Designing a nanobody against the flagellar assembly factor FliW

The nanobody covers a surface of Armatimonadota FliW where aromatic and aliphatic side chains on β-strands lie among loops carrying prolines and charged residues. Every structure and binding effect described here, however plausible, is a prediction rather than a measurement.

Target sequence: MTILGTRFGDIDYSADDIITFEDGMIGFPKHHRYILLNTKPDTAFRWLQSLDEPTLAFLVAFPEMLVSGYSPLIDDRSVSELELTEECPKLLLTTVTIPPGKPNDMTTNLLGPIIVNGATMKAKQVVLQDDAYTVRHRVFAVTEKVAERAVA

Starting binder: QVQLQESGGGLVQAGGSLRLSCAVSGSTSIILSVDWYRQAPGKQRELVASLTYLGGTDYADSVKGRFTITRDNAKNTVYLQMNSLKPEDTAVYYCHAWALGDDKPLTLLQYWGQGTQVTVSS

Numbering runs sequentially along each chain, without an antibody scheme. At the start, binder Ile30 in CDR1 lies against target Lys40, Trp47 and Leu59, CDR2 meets target Arg7, Trp47, Phe58, Ile98 and Pro100, and CDR3 reaches target Phe45, Pro103 and Phe140. All mutations are in the binder. Each mutant is compared with the working design, the best so far, and replaces it only if predicted to be better.

Leu32Met + Asp103Gln + Leu106Asn is predicted to be strongly deleterious. Originally, binder Leu32 touches target Ile98, binder Asp103 touches target Thr43, and binder Leu106 meets target Phe45 and Phe140. The mutant cannot be placed reliably. A polar asparagine may suit those rings poorly, but no single mutation can be blamed.

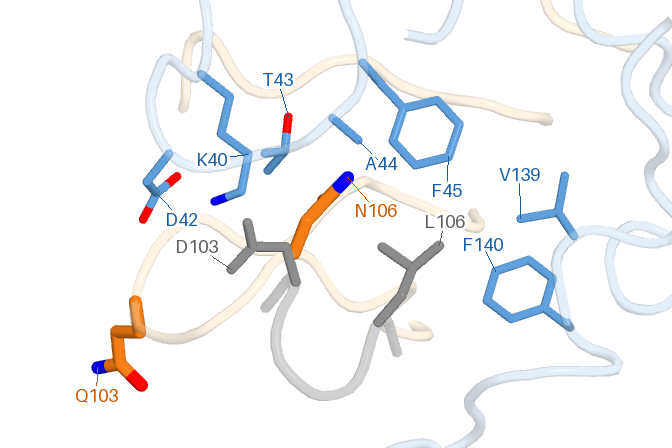
Leu106Asn and Asp103Gln overlaid on the earlier pose near target Thr43, Phe45 and Phe140, with old side chains gray, new ones orange and target residues blue. Only one of the repeated predictions is pictured each time, with dashes for its possible hydrogen bonds; the discussion ignores those that don't recur across predictions.

With Tyr53Glu, the modelled interface improves. The tyrosine contacts target Trp47, Phe58, Leu59 and Ile98 and hydrogen-bonds to the backbone of target Leu59 and Val96. Of these partners glutamate retains only Trp47, but it adds a salt bridge to an existing backbone hydrogen bond with target Arg7. That charge pair plausibly outweighs the lost packing, and Tyr53Glu enters the working design.

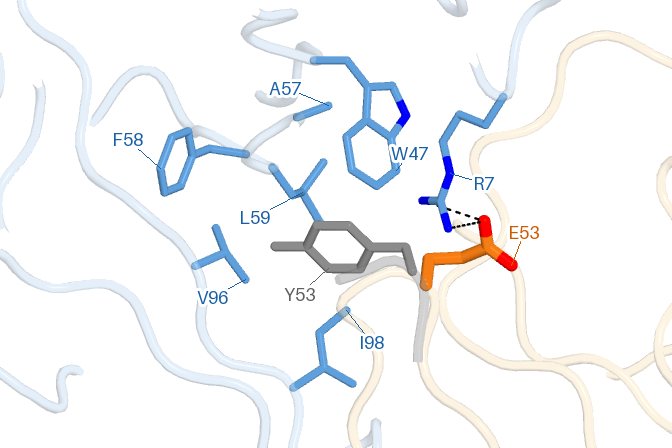
Tyr53Glu beside target Arg7, Trp47, Phe58 and Leu59.

Asp58Phe gives weaker predicted binding. Either side chain rests on target Pro100, so the ring finds no new partner, while binder Ile30 loses touch with target Trp47, which may account for the cost.

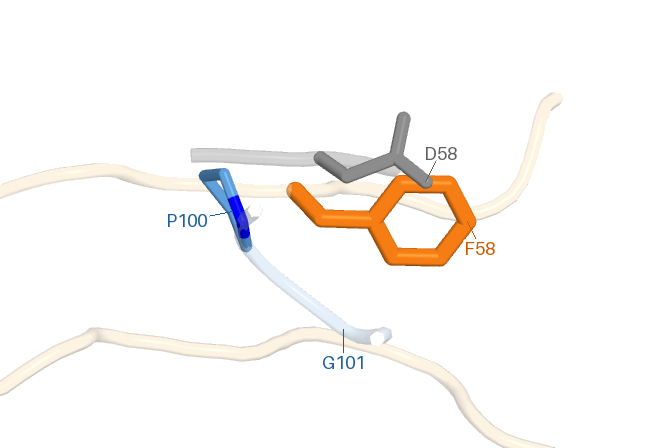
Asp58Phe with target Pro100 and Gly101.

For Thr28Val + Leu108Phe, the modelled interface deteriorates sharply. Binder Thr28 only grazes target Thr39 and Lys40, whereas binder Leu108 sits against target Asn104 and Phe140. A ring may be too bulky there, though the mutant yields no dependable structure in which to check.

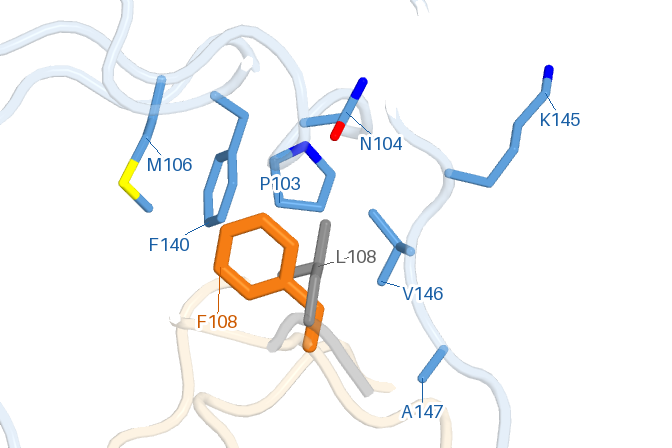
Leu108Phe among target Pro103, Asn104, Met106 and Phe140.

Leu32Val + Thr107Glu is predicted to be beneficial. The smaller valine keeps target Ile98 and Met106 but releases target Pro103, which binder Leu108 now reaches. Binder position 107 trades contact with target Lys145 for a salt bridge with target Arg149, and binder Leu100 gains target Met106. Repacking, charge pairing or both could be responsible, and both mutations are carried forward.

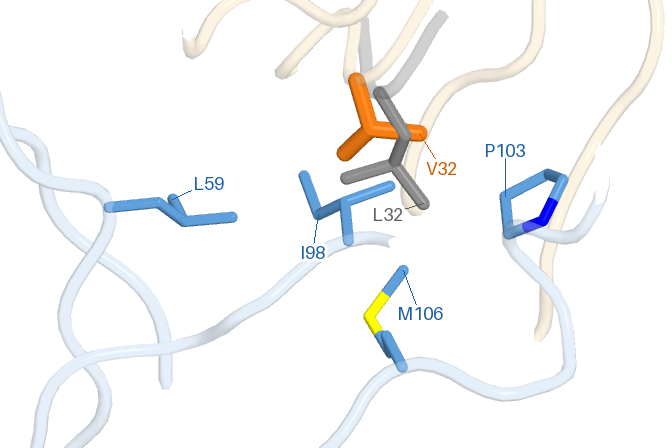
Leu32Val near target Ile98, Pro103 and Met106.

Predicted binding is much weaker with Glu107Trp. The glutamate that pairs with target Arg149 gives way to a large neutral ring, and no trustworthy binding mode emerges. Lost charge and added bulk are both possible causes.

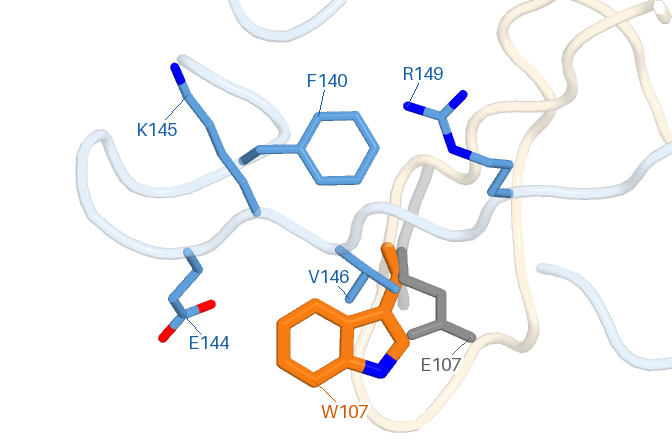
Glu107Trp with target Phe140, Lys145 and Arg149.

Glu53Tyr + Asp58Phe + Asp103Gly makes the modelled interface deteriorate greatly. Tyrosine recovers its old contacts but forfeits the salt bridge to target Arg7, and phenylalanine stays on target Pro100. Glycine abandons the aspartate's contacts with target Thr43 and Ala44, including a hydrogen bond to the Ala44 backbone. These polar losses may add up, but their shares cannot be separated.

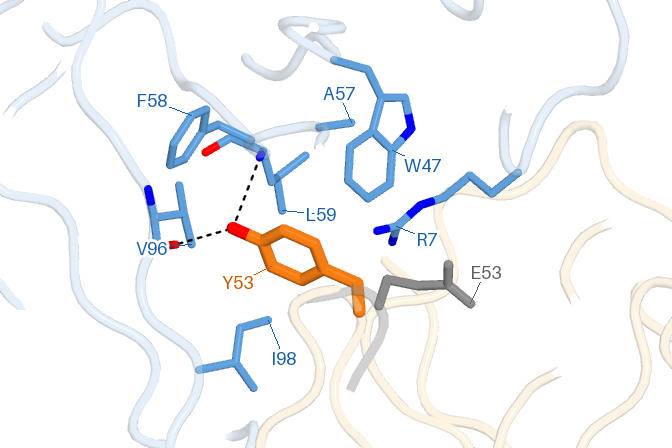
Glu53Tyr beside target Arg7, Trp47, Leu59 and Ile98.

Leu54Asp is predicted to be deleterious. Leucine lies against target Trp47, Phe58 and Ile98, while aspartate merely brushes target Arg7 and Ile98. A short, charged side chain presumably cannot replace that hydrophobic cover.

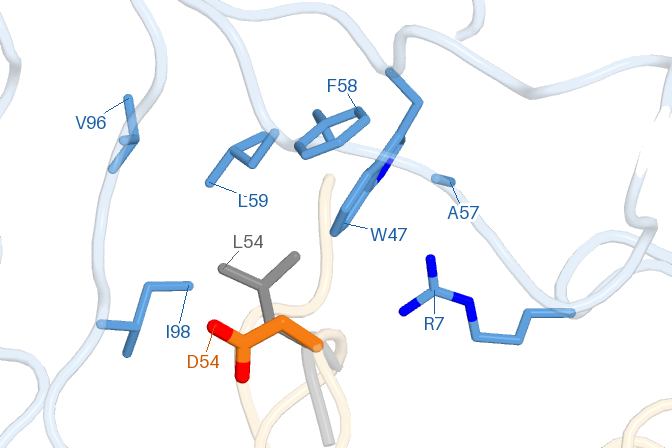
Leu54Asp near target Arg7, Trp47, Phe58 and Ile98.

Ser33Gly + Leu100Ile + Leu106Gly leaves predicted binding far weaker. Binder Ser33 has little contact to lose. At binder position 100, isoleucine keeps target Phe45 but exchanges target Met106 and Phe140 for Thr43, and glycine at binder position 106 gives up nearly all contact with target Phe45 and Phe140. Uncovering these rings is a likely cause, although binder Asp103 also disengages.

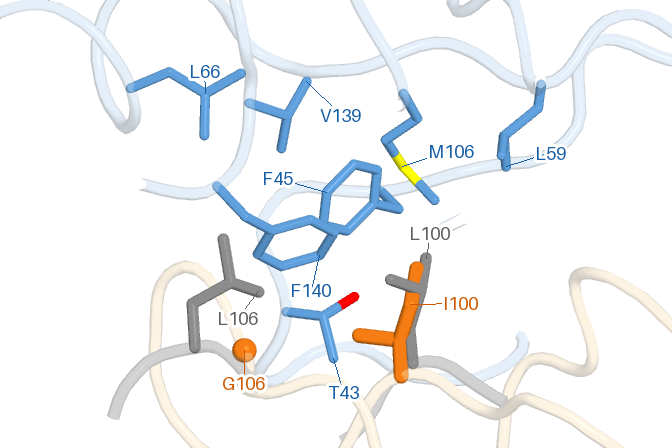
Leu100Ile and Leu106Gly around target Phe45, Met106 and Phe140.

Thr28Glu + Glu107Val + Leu108Trp is predicted to be highly deleterious. Binder Thr28 is peripheral, but the other mutations remove the salt bridge to target Arg149 and enlarge a leucine seated against target Pro103, Asn104 and Phe140. The resulting complex is too uncertain for new contacts to be read.

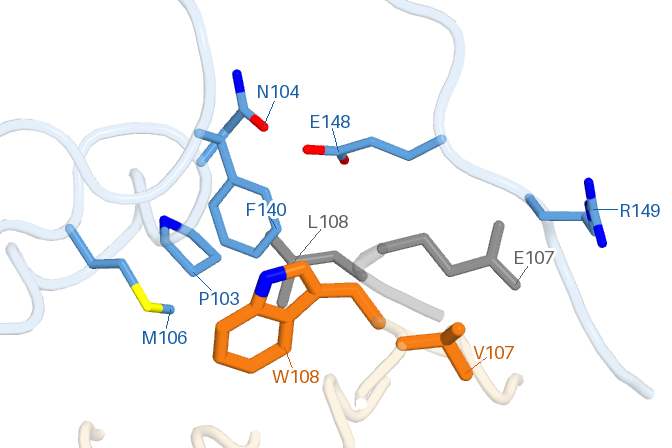
Leu108Trp and Glu107Val overlaid on the earlier pose near target Asn104, Phe140 and Arg149.

With Leu100Gly, the modelled interface deteriorates severely. The leucine spans target Phe45, Met106 and Phe140; glycine holds no lasting contact, and the binder shifts, losing its hydrogen bond to target Gly101. This single mutation suggests that the leucine anchors the binder's position.

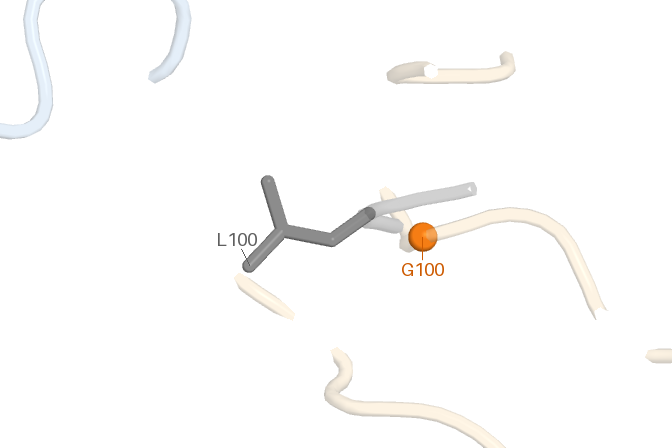
Leu100Gly, with the old binder overlaid on the new pose and no target residue near enough to draw.

For Glu53Tyr + Leu54Asp + Gly56Met, predicted binding is stronger. Tyrosine gives up the salt bridge but contacts target Trp47, Leu59 and Ile98 and hydrogen-bonds to the Leu59 backbone. Aspartate loses the leucine's packing and only skims target Arg7, while methionine settles on target Pro100, which glycine hardly reached. Elsewhere, binder Thr28 gains a hydrogen bond to target Lys40, binder Ile30 and Leu100 reach target Leu59, and binder Asp103 lets go of target Thr43 and the Ala44 backbone.

All three mutations join the working design, although Leu54Asp alone is predicted to be deleterious and glutamate earlier outperformed tyrosine. Perhaps tyrosine restores hydrophobic cover while aspartate keeps a negative charge near target Arg7, or perhaps methionine pays for both. A mutation has to be judged together with its neighbours.

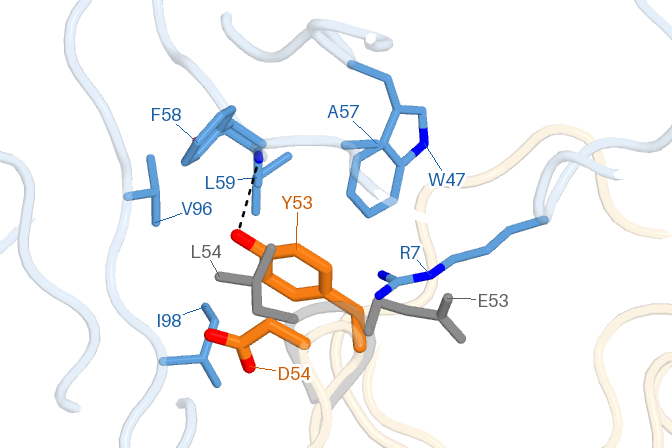
Glu53Tyr and Leu54Asp beside target Arg7, Trp47, Leu59 and Ile98.

Asp58Phe + Asp103Gly is predicted to be roughly neutral. The ring reaches target Gly101 as well as Pro100, and binder Asp103, now only grazing target Asp42, has little to lose. Gains and losses elsewhere appear to balance, and the working design stays as it is.

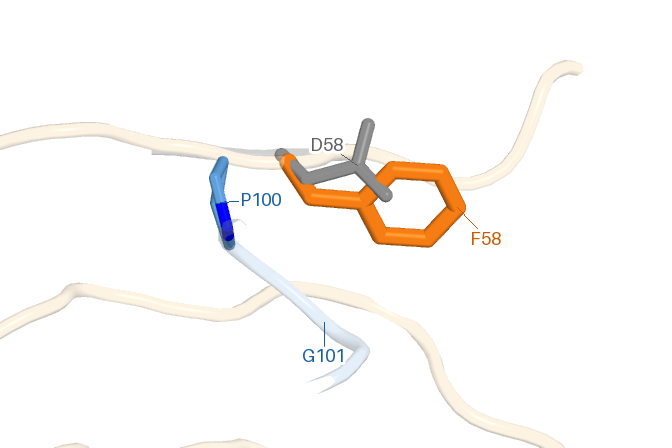
Asp58Phe next to target Pro100 and Gly101.

Leu106Ile + Gln110Phe gives much weaker predicted binding. Isoleucine retains target Phe45 and Leu66 and adds Phe140. Phenylalanine touches target Val146 and Glu148, but the glutamine's backbone-to-backbone hydrogen bonds with target Ala147 and Arg149 disappear, as does binder Thr28's bond to target Lys40. The lost backbone pairing is a plausible cause, though neither mutation is tested alone.

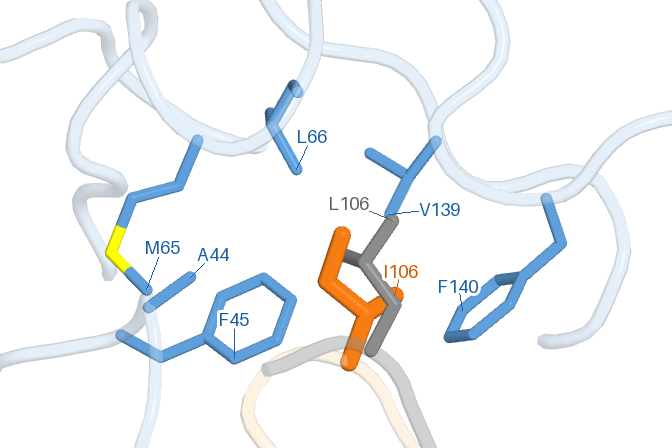
Leu106Ile among target Phe45, Leu66 and Phe140.

With Val34Met + Asp58Phe + Asp103Gly, the modelled interface is essentially unchanged in quality. Neither valine nor methionine at binder position 34 engages the target consistently, and the other two mutations behave as they do as a pair. None is adopted.

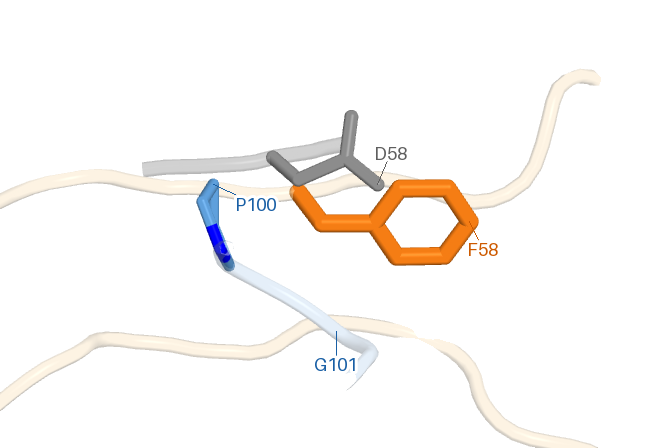
Asp58Phe alongside target Pro100 and Gly101.

Thr28Tyr + Asp103Glu + Leu109Asn is predicted to be strongly deleterious. Tyrosine loses the threonine's hydrogen bond to target Lys40, and the other two positions lose only faint contacts. The neutral mutants also lack that bond, so a likelier explanation lies in CDR2, which loses hydrogen bonds to the backbone of target Leu59 and Gly101. The contacts do not reveal how the effect spreads there.

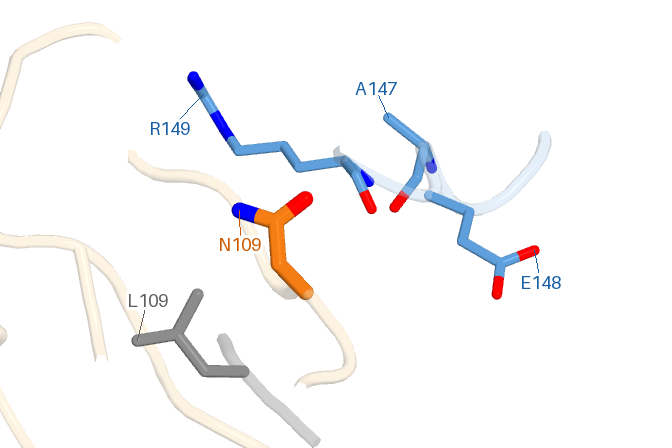
Leu109Asn near target Ala147, Glu148 and Arg149.

Predicted binding is weaker for Tyr53His + Leu106Met. Histidine keeps target Trp47 and Leu59 but loses target Ile98 and the hydrogen bond to the Leu59 backbone. Methionine keeps target Leu66 but leaves target Phe45 for Val139 and Phe140. Either change could explain the decline.

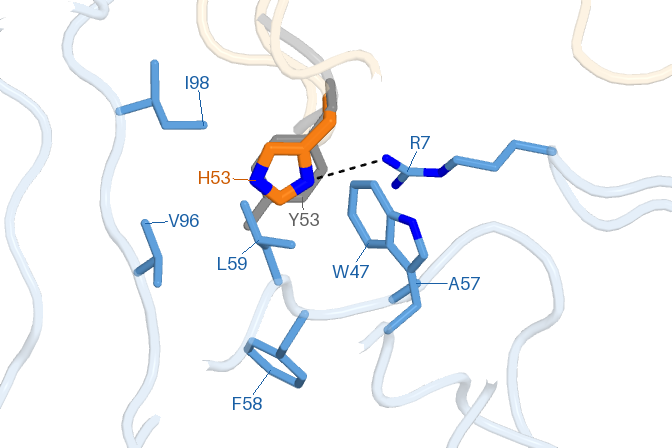
Tyr53His beside target Arg7, Trp47, Leu59 and Ile98.

The best design overall is the starting nanobody with Leu32Val + Leu54Asp + Gly56Met + Thr107Glu, position 53 having returned to tyrosine. Its interface is modelled with confidence, and its predicted binding is far stronger than at the start.

Final binder: QVQLQESGGGLVQAGGSLRLSCAVSGSTSIIVSVDWYRQAPGKQRELVASLTYDGMTDYADSVKGRFTITRDNAKNTVYLQMNSLKPEDTAVYYCHAWALGDDKPLELLQYWGQGTQVTVSS

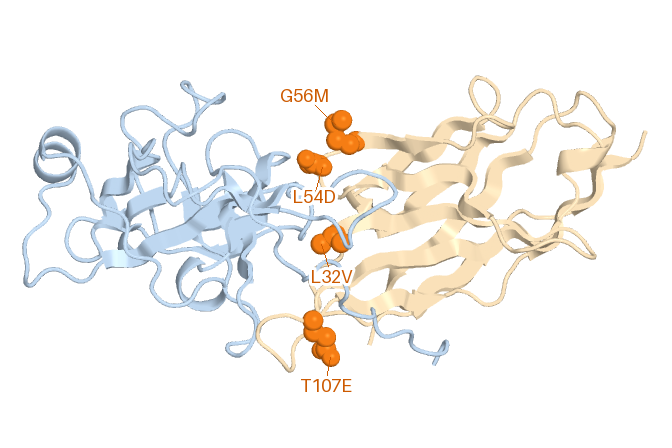
The whole final complex, with the target pale blue, the binder pale orange and side chains that differ from the start as orange spheres.

The predictions favor a binder that covers FliW's hydrophobic surface with mostly aliphatic side chains. Binder Leu100, Leu106 and Leu108 together cover target Phe45, Met106 and Phe140, binder Ile30 lies on target Trp47 and Leu59, and binder Val32 meets target Ile98. In CDR2, the favored combination is Tyr53, Asp54 and Met56, with tyrosine bonding to the target backbone and methionine resting on target Pro100; when binder Leu54 is present, glutamate is preferred at position 53. The models also favor an acidic residue at binder position 107, although its salt bridge is not among the final contacts, and backbone pairing between binder Gln110 and target Ala147 and Arg149.

They argue against glycine at binder position 100, tryptophan at 107, and either Leu54Asp or Asp58Phe alone. Less certainly, because the evidence comes from combined mutations, they discourage replacing binder Leu106 or putting aromatic rings at binder positions 108 and 110.